A minibinder against the ADP compounds hydrolase NudE

The starting design is a 64-residue minibinder that meets its target, gammaproteobacterial NudE, with two helices and an N-terminal loop.

Starting design: NRFIPMTREEAEEYLESIREYLQERTELYVNSGTMTREEAEEKFRKEYEKEEALIWAYYDKTNQ

Target: MPIIKNKSTIITTKLFKINKLDIEFDNQAIREYEVISGTGSGAVMIIPILGDNFLFIREYAAAINNYSLTFPKGKIDDGESILVAANRELQEEIGYKANKIRQIFSLNLAPGYMDHKTYIVLAENLVPSKLNGDEPEDLEVIKYNKNNLSNLLLESNNIDSRALASLYIYNQITNDNNS

This is the structural model for those sequences.
């Protein structure tokens, strides 16, 4: 395992901290890396199942200045359990509480330069329950039949890569249980 | 309001869900040869204990 020999902060903004790492490898080579840190406890992404449908959202993504098709997601607050955060974000963003909720995976978003983790949570047995969130606009909820996703990519060029990863994981988990 | 009241039954259901997930992860890591059973069980026991502490802390806070 390479060894972190030195860590220093290049810049801190409201949202991001960029660190420089000096890393020594087994051959004694030292390399500099720039990484984005300070993502806290990470985030949840929730796969909501309502009947035969996945519930997606359309959310404005500032970095691309456009709307992104994604699953409901949000930051885990300090000291908040993954499943508590997931059911909270679900209620804030789409107005449903899950009576059956479980983690099915965890993802590194961009591990080459960012320490952010996203925890993938399956949410089922949904009942209406709305919490007030901090969203600047209402989020459009979009239903896709879980057995017929053939047009998903054709309908959105701006689909969140984590949403696609979540769909793959869901299919792997549900197919394994059916074997 | 970010504090949702949690019943004991909900807390126990969350913990059972977490336990099942970590048991599945344990078997996956052992069967793939990624870890020995002892290593995997220790790793996921620590993860369970962390989540358990957070769940009961939240339960206690919402049931003052």
């Amino acid at each position: 395992m390479p060894i972190i020999k030195n860590k220093s902060t290049i810049i801190t903004t409201k949202l991001f901290k960029i660190n420089k790492l000096d890393i020594e490898f087994d051959n004694q080579a030292i390399r500099e890396y720039e990484v984005i840190s300070g993502t806290g406890s990470g985030a949840v992404m929730i796969i909501p199942i309502l009947g035969d449908n996945f519930l997606f959202i359309r959310e404005y993504a500032a970095a691309i200045n456009n709307y992104s098709l994604t699953f409901p997601k949000g930051k885990i607050d300090d000291g908040e359990s993954i499943l508590v955060a997931a059911n909270r974000e679900l209620q804030e963003e789409i107005g449903y509480k899950a009576n059956k909720i479980r983690q099915i995976f965890s993802l590194n978003l961009a591990p080459g330069y960012m320490d952010h983790k996203t925890y993938i949570v399956l949410a089922e047995n949904l009942v209406p329950s709305k919490l007030n969130g901090d969203e600047p606009e209402d989020l459009e909820v979009i239903k896709y039949n879980k057995n017929n996703l053939s047009n998903l990519l054709l309908e959105s060029n701006n689909i969140d890569s984590r949403a696609l990863a979540s769909l793959y994981i869901y299919n792997q988990i549900t197919n394994d249980n059916n074997s | 309001n970010r504090f949702i009241p949690m019943t004991r039954e909900e807390a126990e259901e969350y913990l059972e869900s977490i336990r099942e997930y970590l048991q599945e992860r344990t078997e996956l890591y052992v069967n793939s040869g990624t870890m020995t059973r002892e290593e995997a069980e220790e790793k996921f026991r620590k993860e369970y204990e962390k989540e358990e502490a957070l769940i009961w802390a939240y339960y206690d806070k919402t049931n003052q």

The binder's loop lies against target Arg88 and Leu131. Helix 1 spans helical Leu83 and Val84 and the strand from Ile101 to Phe105, while helix 2 sits around Ser81. Throughout, residues numbered above 64 are the target's, and the rest are the binder's. All structures and binding outcomes here are computed predictions, not measurements. Each design is compared with the reference, the best design so far.

1. Ile55→Leu/Tyr58→Glu changes helix 2 residues that rest on target Ser81 and Val84, respectively. Applied to this binder, the pair is predicted to be highly detrimental to binding. Glu58 still meets Val84, but Leu55 only grazes the target and Glu51 loses its hydrogen bond to Ser81. A carboxylate is probably a poor cover for the nonpolar valine.

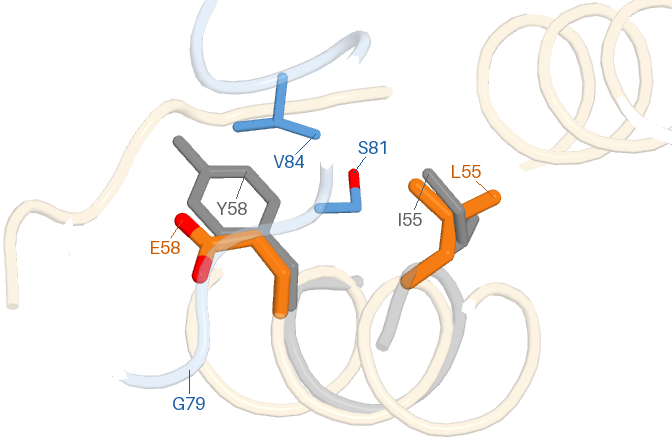
Tyr58→Glu/Ile55→Leu, with old side chains in gray, new ones in orange, and target Gly79, Ser81 and Val84 in blue. Dashes in these pictures mark polar contacts in a single prediction; only those that persist from model to model count as bonds in the text.

2. Ile4→Val/Met6→Leu/Ser17→Ala/Tyr21→Phe alters the loop and helix 1. Ile4 touches target Arg88 and Leu131, Met6 brushes Val84, Ser17 hydrogen-bonds to the Ile101 backbone, and Tyr21 covers Gln103, Ile104 and Phe105. Grafting these onto the reference loosens its predicted grip. Phe21 keeps the ring's contacts and Ala17 meets Arg102, but Val4 loses Arg88, so the shorter loop residue may be partly responsible.

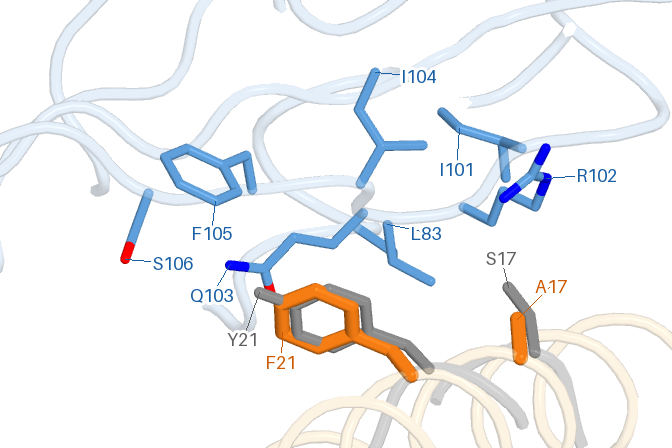
Tyr21→Phe/Ser17→Ala beside target Ile101 through Phe105.

3. Glu10→Ser/Glu13→Asp/Glu51→Asp/Leu54→Phe involves both helices. Glu10 forms a salt bridge with target Lys97, Glu13 skims Asn99, Glu51 hydrogen-bonds to Ser81 and the Ile82 backbone, and Leu54 lies on Gly79 and Ser81. Introduced into the reference, the set produces a large loss in predicted binding. No reliable pose emerges, though the shorter side chains at 10 and 51 may fail to reach their partners.

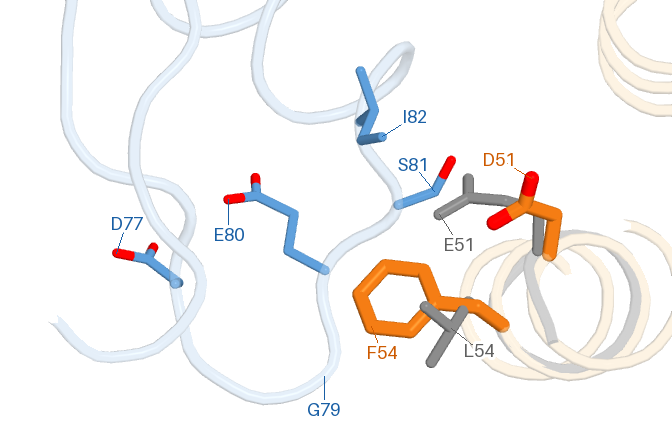
Leu54→Phe/Glu51→Asp laid onto the reference pose, near target Gly79, Ser81 and Ile82.

4. Ser17→Gln/Arg25→Phe replaces the serine bonded to the target's Ile101 backbone and an arginine that grazes Phe105. According to the structural model, this greatly decreases binding. Gln17 keeps the hydrogen bond and Phe25 settles on Gln103 and Ile104, while Tyr21 trades Ile104 for Leu83. The new ring may be crowding Tyr21 out of its place.

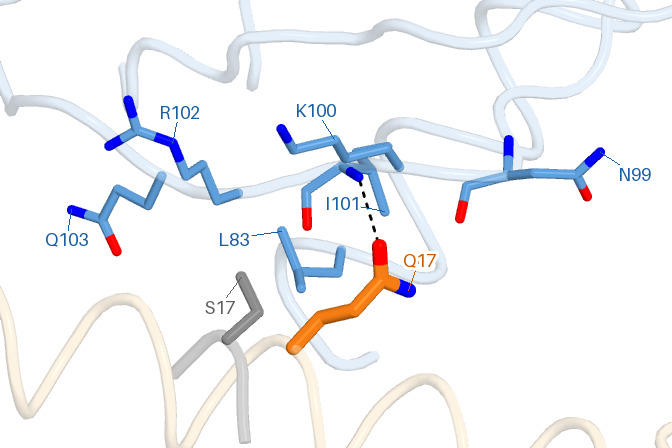
Ser17→Gln with target Ile101, Arg102 and Gln103.

5. Ser17→Ala/Leu28→Arg changes the same serine and a helix 1 leucine with no lasting target contact. When you put these into the binder, predicted affinity rises, and this design becomes the reference. Ala17 rests against target Arg102 and Arg28 reaches Phe105. Packing apparently outweighs the lost hydrogen bond, though neither replacement is tested alone.

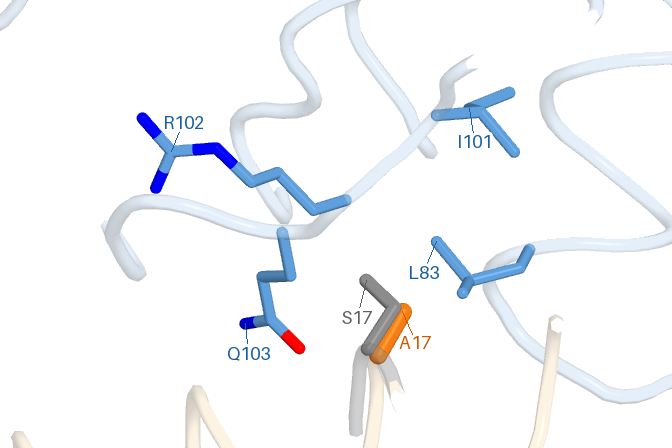
Ser17→Ala with target Leu83, Ile101 and Arg102.

6. Ile4→Tyr/Ile18→Thr/Tyr21→Phe/Glu51→Gln spans the interface. Ile4 lies on target Arg88 and Leu131, Ile18 on Leu83, and Tyr21 on Gln103 through Phe105, while Glu51 hydrogen-bonds to Ser81. The combination boosts predicted affinity and is carried forward as the reference. Tyr4 adds Asn87 and Lys97, Thr18 only brushes Leu83, Phe21 holds the strand, and Gln51 bonds to the Ile82 backbone in place of Ser81. The broader reach of Tyr4 plausibly helps, but its share cannot be separated.

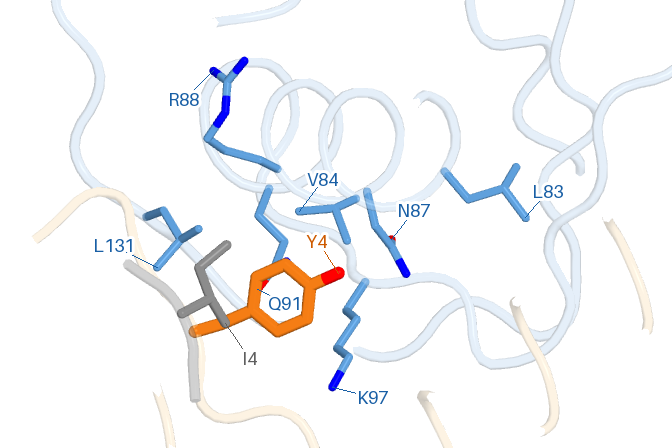
Ile4→Tyr among target Asn87, Arg88, Lys97 and Leu131.

7. Pro5→Leu/Tyr14→Asp/Arg28→Phe/Tyr58→Glu includes both tyrosines on target Val84. Tyr14 also covers Leu83 and Ile101 and hydrogen-bonds to Asn87; Pro5 and Arg28 lightly touch Lys97 and Phe105, respectively. Applied to the reference, the set is predicted to harm binding severely. Asp14 keeps only Leu83, Glu58 stays on Val84, Leu5 and Phe28 make no lasting contact, and Tyr4 exchanges Asn87 and Lys97 for Val84. Acids likely suit this hydrophobic patch poorly.

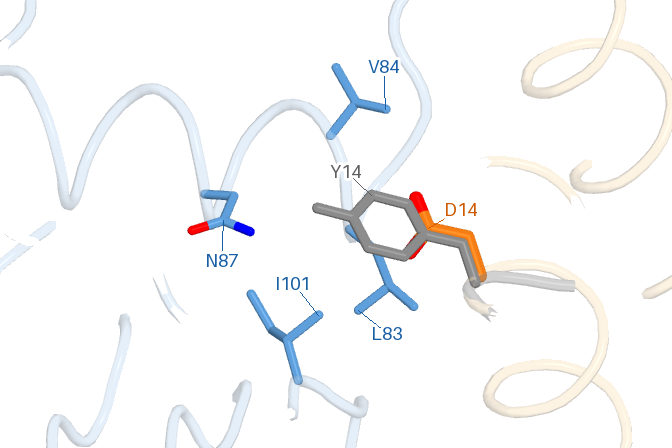
Tyr14→Asp with target Leu83, Val84, Asn87 and Ile101.

8. Phe3→Met/Pro5→Asn/Ala17→Glu/Phe21→Tyr changes loop residues that skim target Leu131 and Lys97, the alanine on Arg102, and the ring on Gln103 through Phe105. Grafted onto the reference, these weaken its modelled grip. Each position keeps its partners, so the contacts do not explain the loss. Note that Glu17 lies against Arg102 without forming a salt bridge.

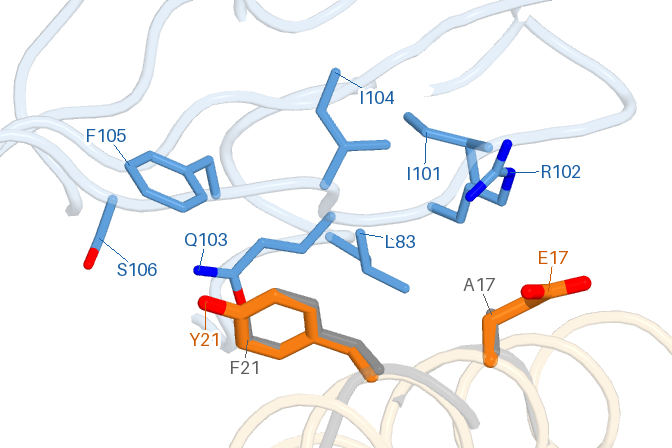
Phe21→Tyr/Ala17→Glu along target Arg102 through Phe105.

9. Phe3→Leu/Tyr4→Met/Thr18→Ser/Leu54→Phe replaces the tyrosine on target Asn87, Arg88, Lys97 and Leu131, and the leucine on Gly79, Glu80 and Ser81. Phe3 grazes Leu131, and Thr18 grazes Leu83. Introduced together, they produce a steep loss in computed binding. Leu3 drifts out of contact and Met4 retains only Leu131, whereas Ser18 and Phe54 keep their partners. This suggests that the ring at position 4 matters.

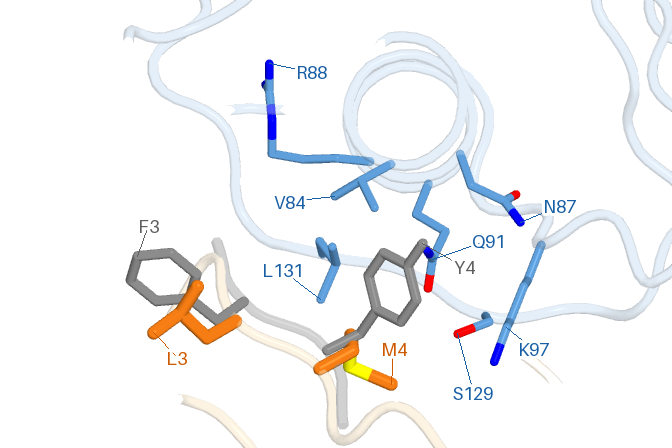
Tyr4→Met/Phe3→Leu near target Asn87, Arg88, Lys97 and Leu131.

10. Phe21→Ser/Ile55→His exchanges the ring on target Gln103 through Phe105 and the isoleucine on Ser81. According to the model, binding decreases sharply. Ser21 bonds to the Gln103 backbone but misses Ile104 and Phe105, and His55 makes only glancing contact. The binder shifts, gaining a salt bridge from Glu24 to Arg102 while Tyr4, Ala17 and Leu54 lose contacts. The new polar bonds seem unable to replace the lost packing.

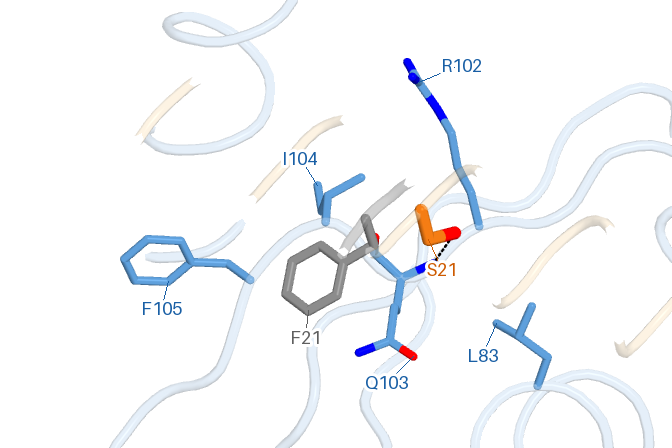
Phe21→Ser with target Leu83 and Arg102 through Phe105.

11. Pro5→Gln/Phe21→Ser/Ile55→Thr/Tyr58→Trp changes those two positions again, plus the proline near target Lys97 and the tyrosine on Val84. When you put these into the binder, expected affinity falls a long way. Trp58 adds Glu80, but Ser21 holds only the Gln103 backbone, Thr55 scarcely meets Ser81, and Gln5 has no stable partner. The pose moves, and Arg2 loses Asp77 and Arg88. Both Ser21 designs shift, suggesting that the ring helps seat the binder.

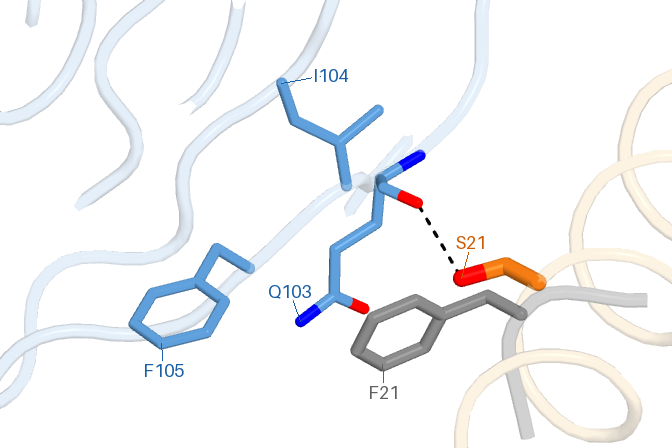
Phe21→Ser facing target Gln103, Ile104 and Phe105.

12. Arg2→Met/Phe21→Ala replaces that same ring and a loop arginine, which forms salt bridges with target Asp77 and Glu92 while lying against the like-charged Arg88. The pair badly compromises predicted affinity. Met2 merely brushes Arg88, Ala21 reaches only Gln103, and Tyr4 loses Asn87. Lost charge pairing and lost strand coverage could both contribute.

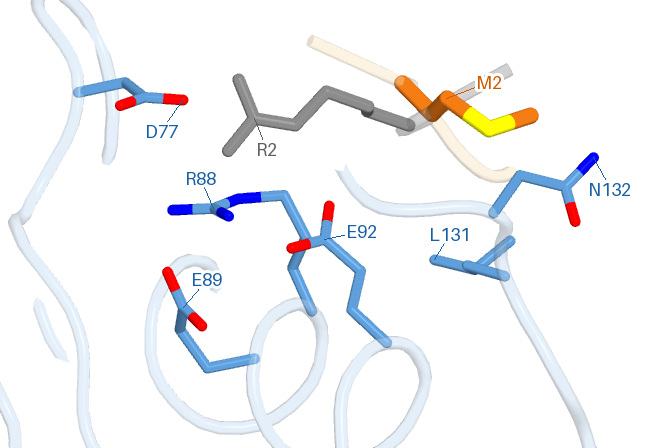
Arg2→Met among target Asp77, Arg88 and Glu92.

13. Ala17→Leu/Leu54→Ser changes the residues on target Arg102 and on Gly79 through Ser81. Applied to the reference, it is predicted to be very damaging to binding. Leu17 still meets Arg102, Ser54 bonds to the Gly79 backbone but gives up Glu80, and Tyr4 loses Arg88. Serine may cover too little of the target loop, or leucine may be too bulky at 17.

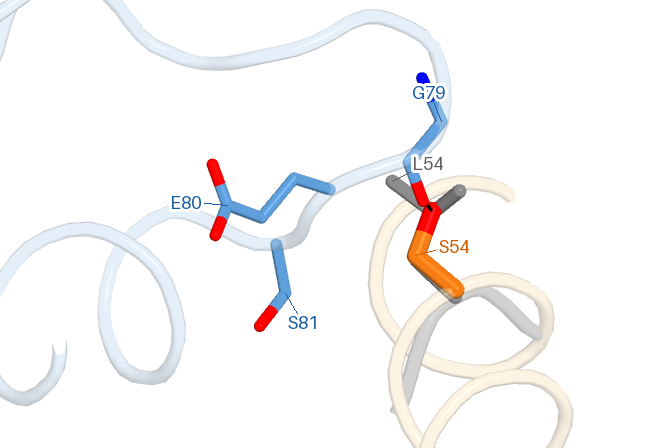
Leu54→Ser beside target Gly79, Glu80 and Ser81.

14. Phe21→Gln/Gln51→Met replaces the ring on the target strand and the glutamine that touches Ser81 and bonds to the Ile82 backbone. Grafting these onto the reference greatly loosens its predicted grip. The binder cannot be placed with confidence, so only chemistry suggests a reason: Gln21 lacks an aromatic face, and Met51 lacks the hydrogen-bonding amide.

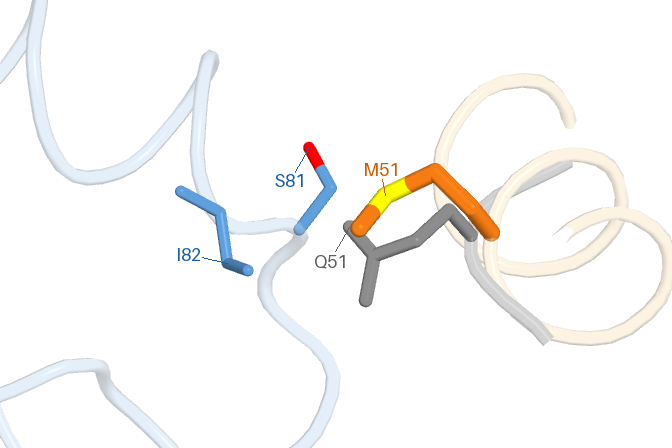
Gln51→Met laid onto the reference pose, with target Ser81 and Ile82.

15. Glu10→Val/Phe21→Tyr changes the salt-bridge partner of target Lys97 and the ring on Gln103 through Phe105. Introduced into the reference, the pair produces a large loss in modelled binding, with no trustworthy pose. Since Tyr21 sits on the strand in earlier designs, removal of the Glu10 charge is the likelier cause.

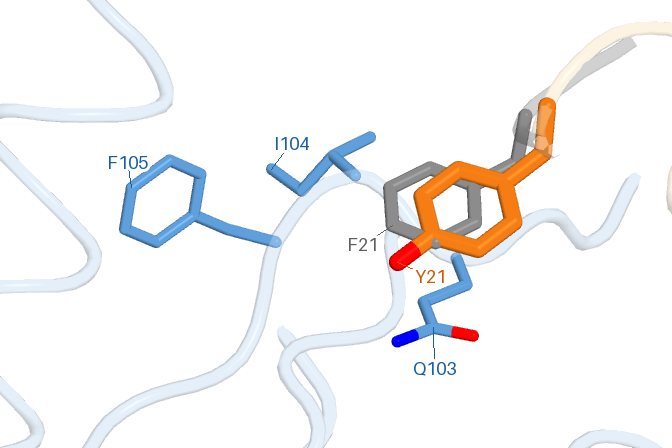
Phe21→Tyr laid onto the reference pose, with target Gln103, Ile104 and Phe105.

The best design overall is design 6, which carries Ile4→Tyr/Ser17→Ala/Ile18→Thr/Tyr21→Phe/Leu28→Arg/Glu51→Gln. It is predicted to bind better than the start, and its interface is modelled with confidence.

Final design: NRFYPMTREEAEEYLEATREFLQERTERYVNSGTMTREEAEEKFRKEYEKQEALIWAYYDKTNQ

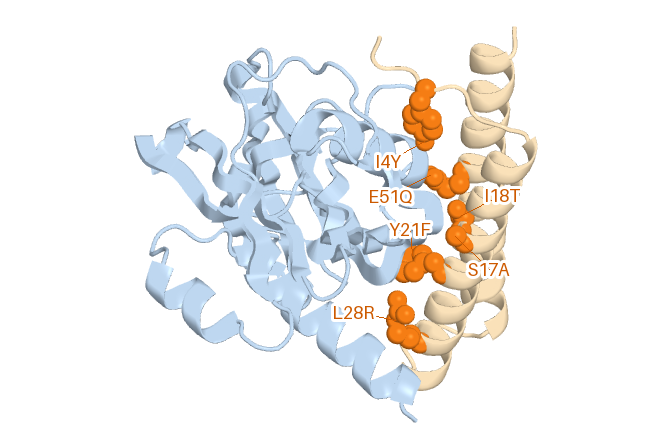
The final complex, with the target in pale blue, the binder in pale orange, and side chains that differ from the start as orange spheres.

What does this target want from a binder? Replacements always come in groups here, so the lessons for single positions are inferences. The predictions favor aromatic rings across the interface: Tyr4 over target Asn87, Arg88, Lys97 and Leu131, Tyr14 and Tyr58 around Val84, and Phe21 on Gln103 through Phe105. They also favor keeping complementary charges, with Arg2 facing Asp77 and Glu92, and Glu10 facing Lys97. A small alanine suits position 17, and the surface around Ser81 is served by a hydrogen-bonding Gln51 and aliphatic Leu54 and Ile55. The predictions disfavor small or nonaromatic residues at 21, acids at 14 and 58, a competing ring at 25, and trading broad packing for a lone hydrogen bond.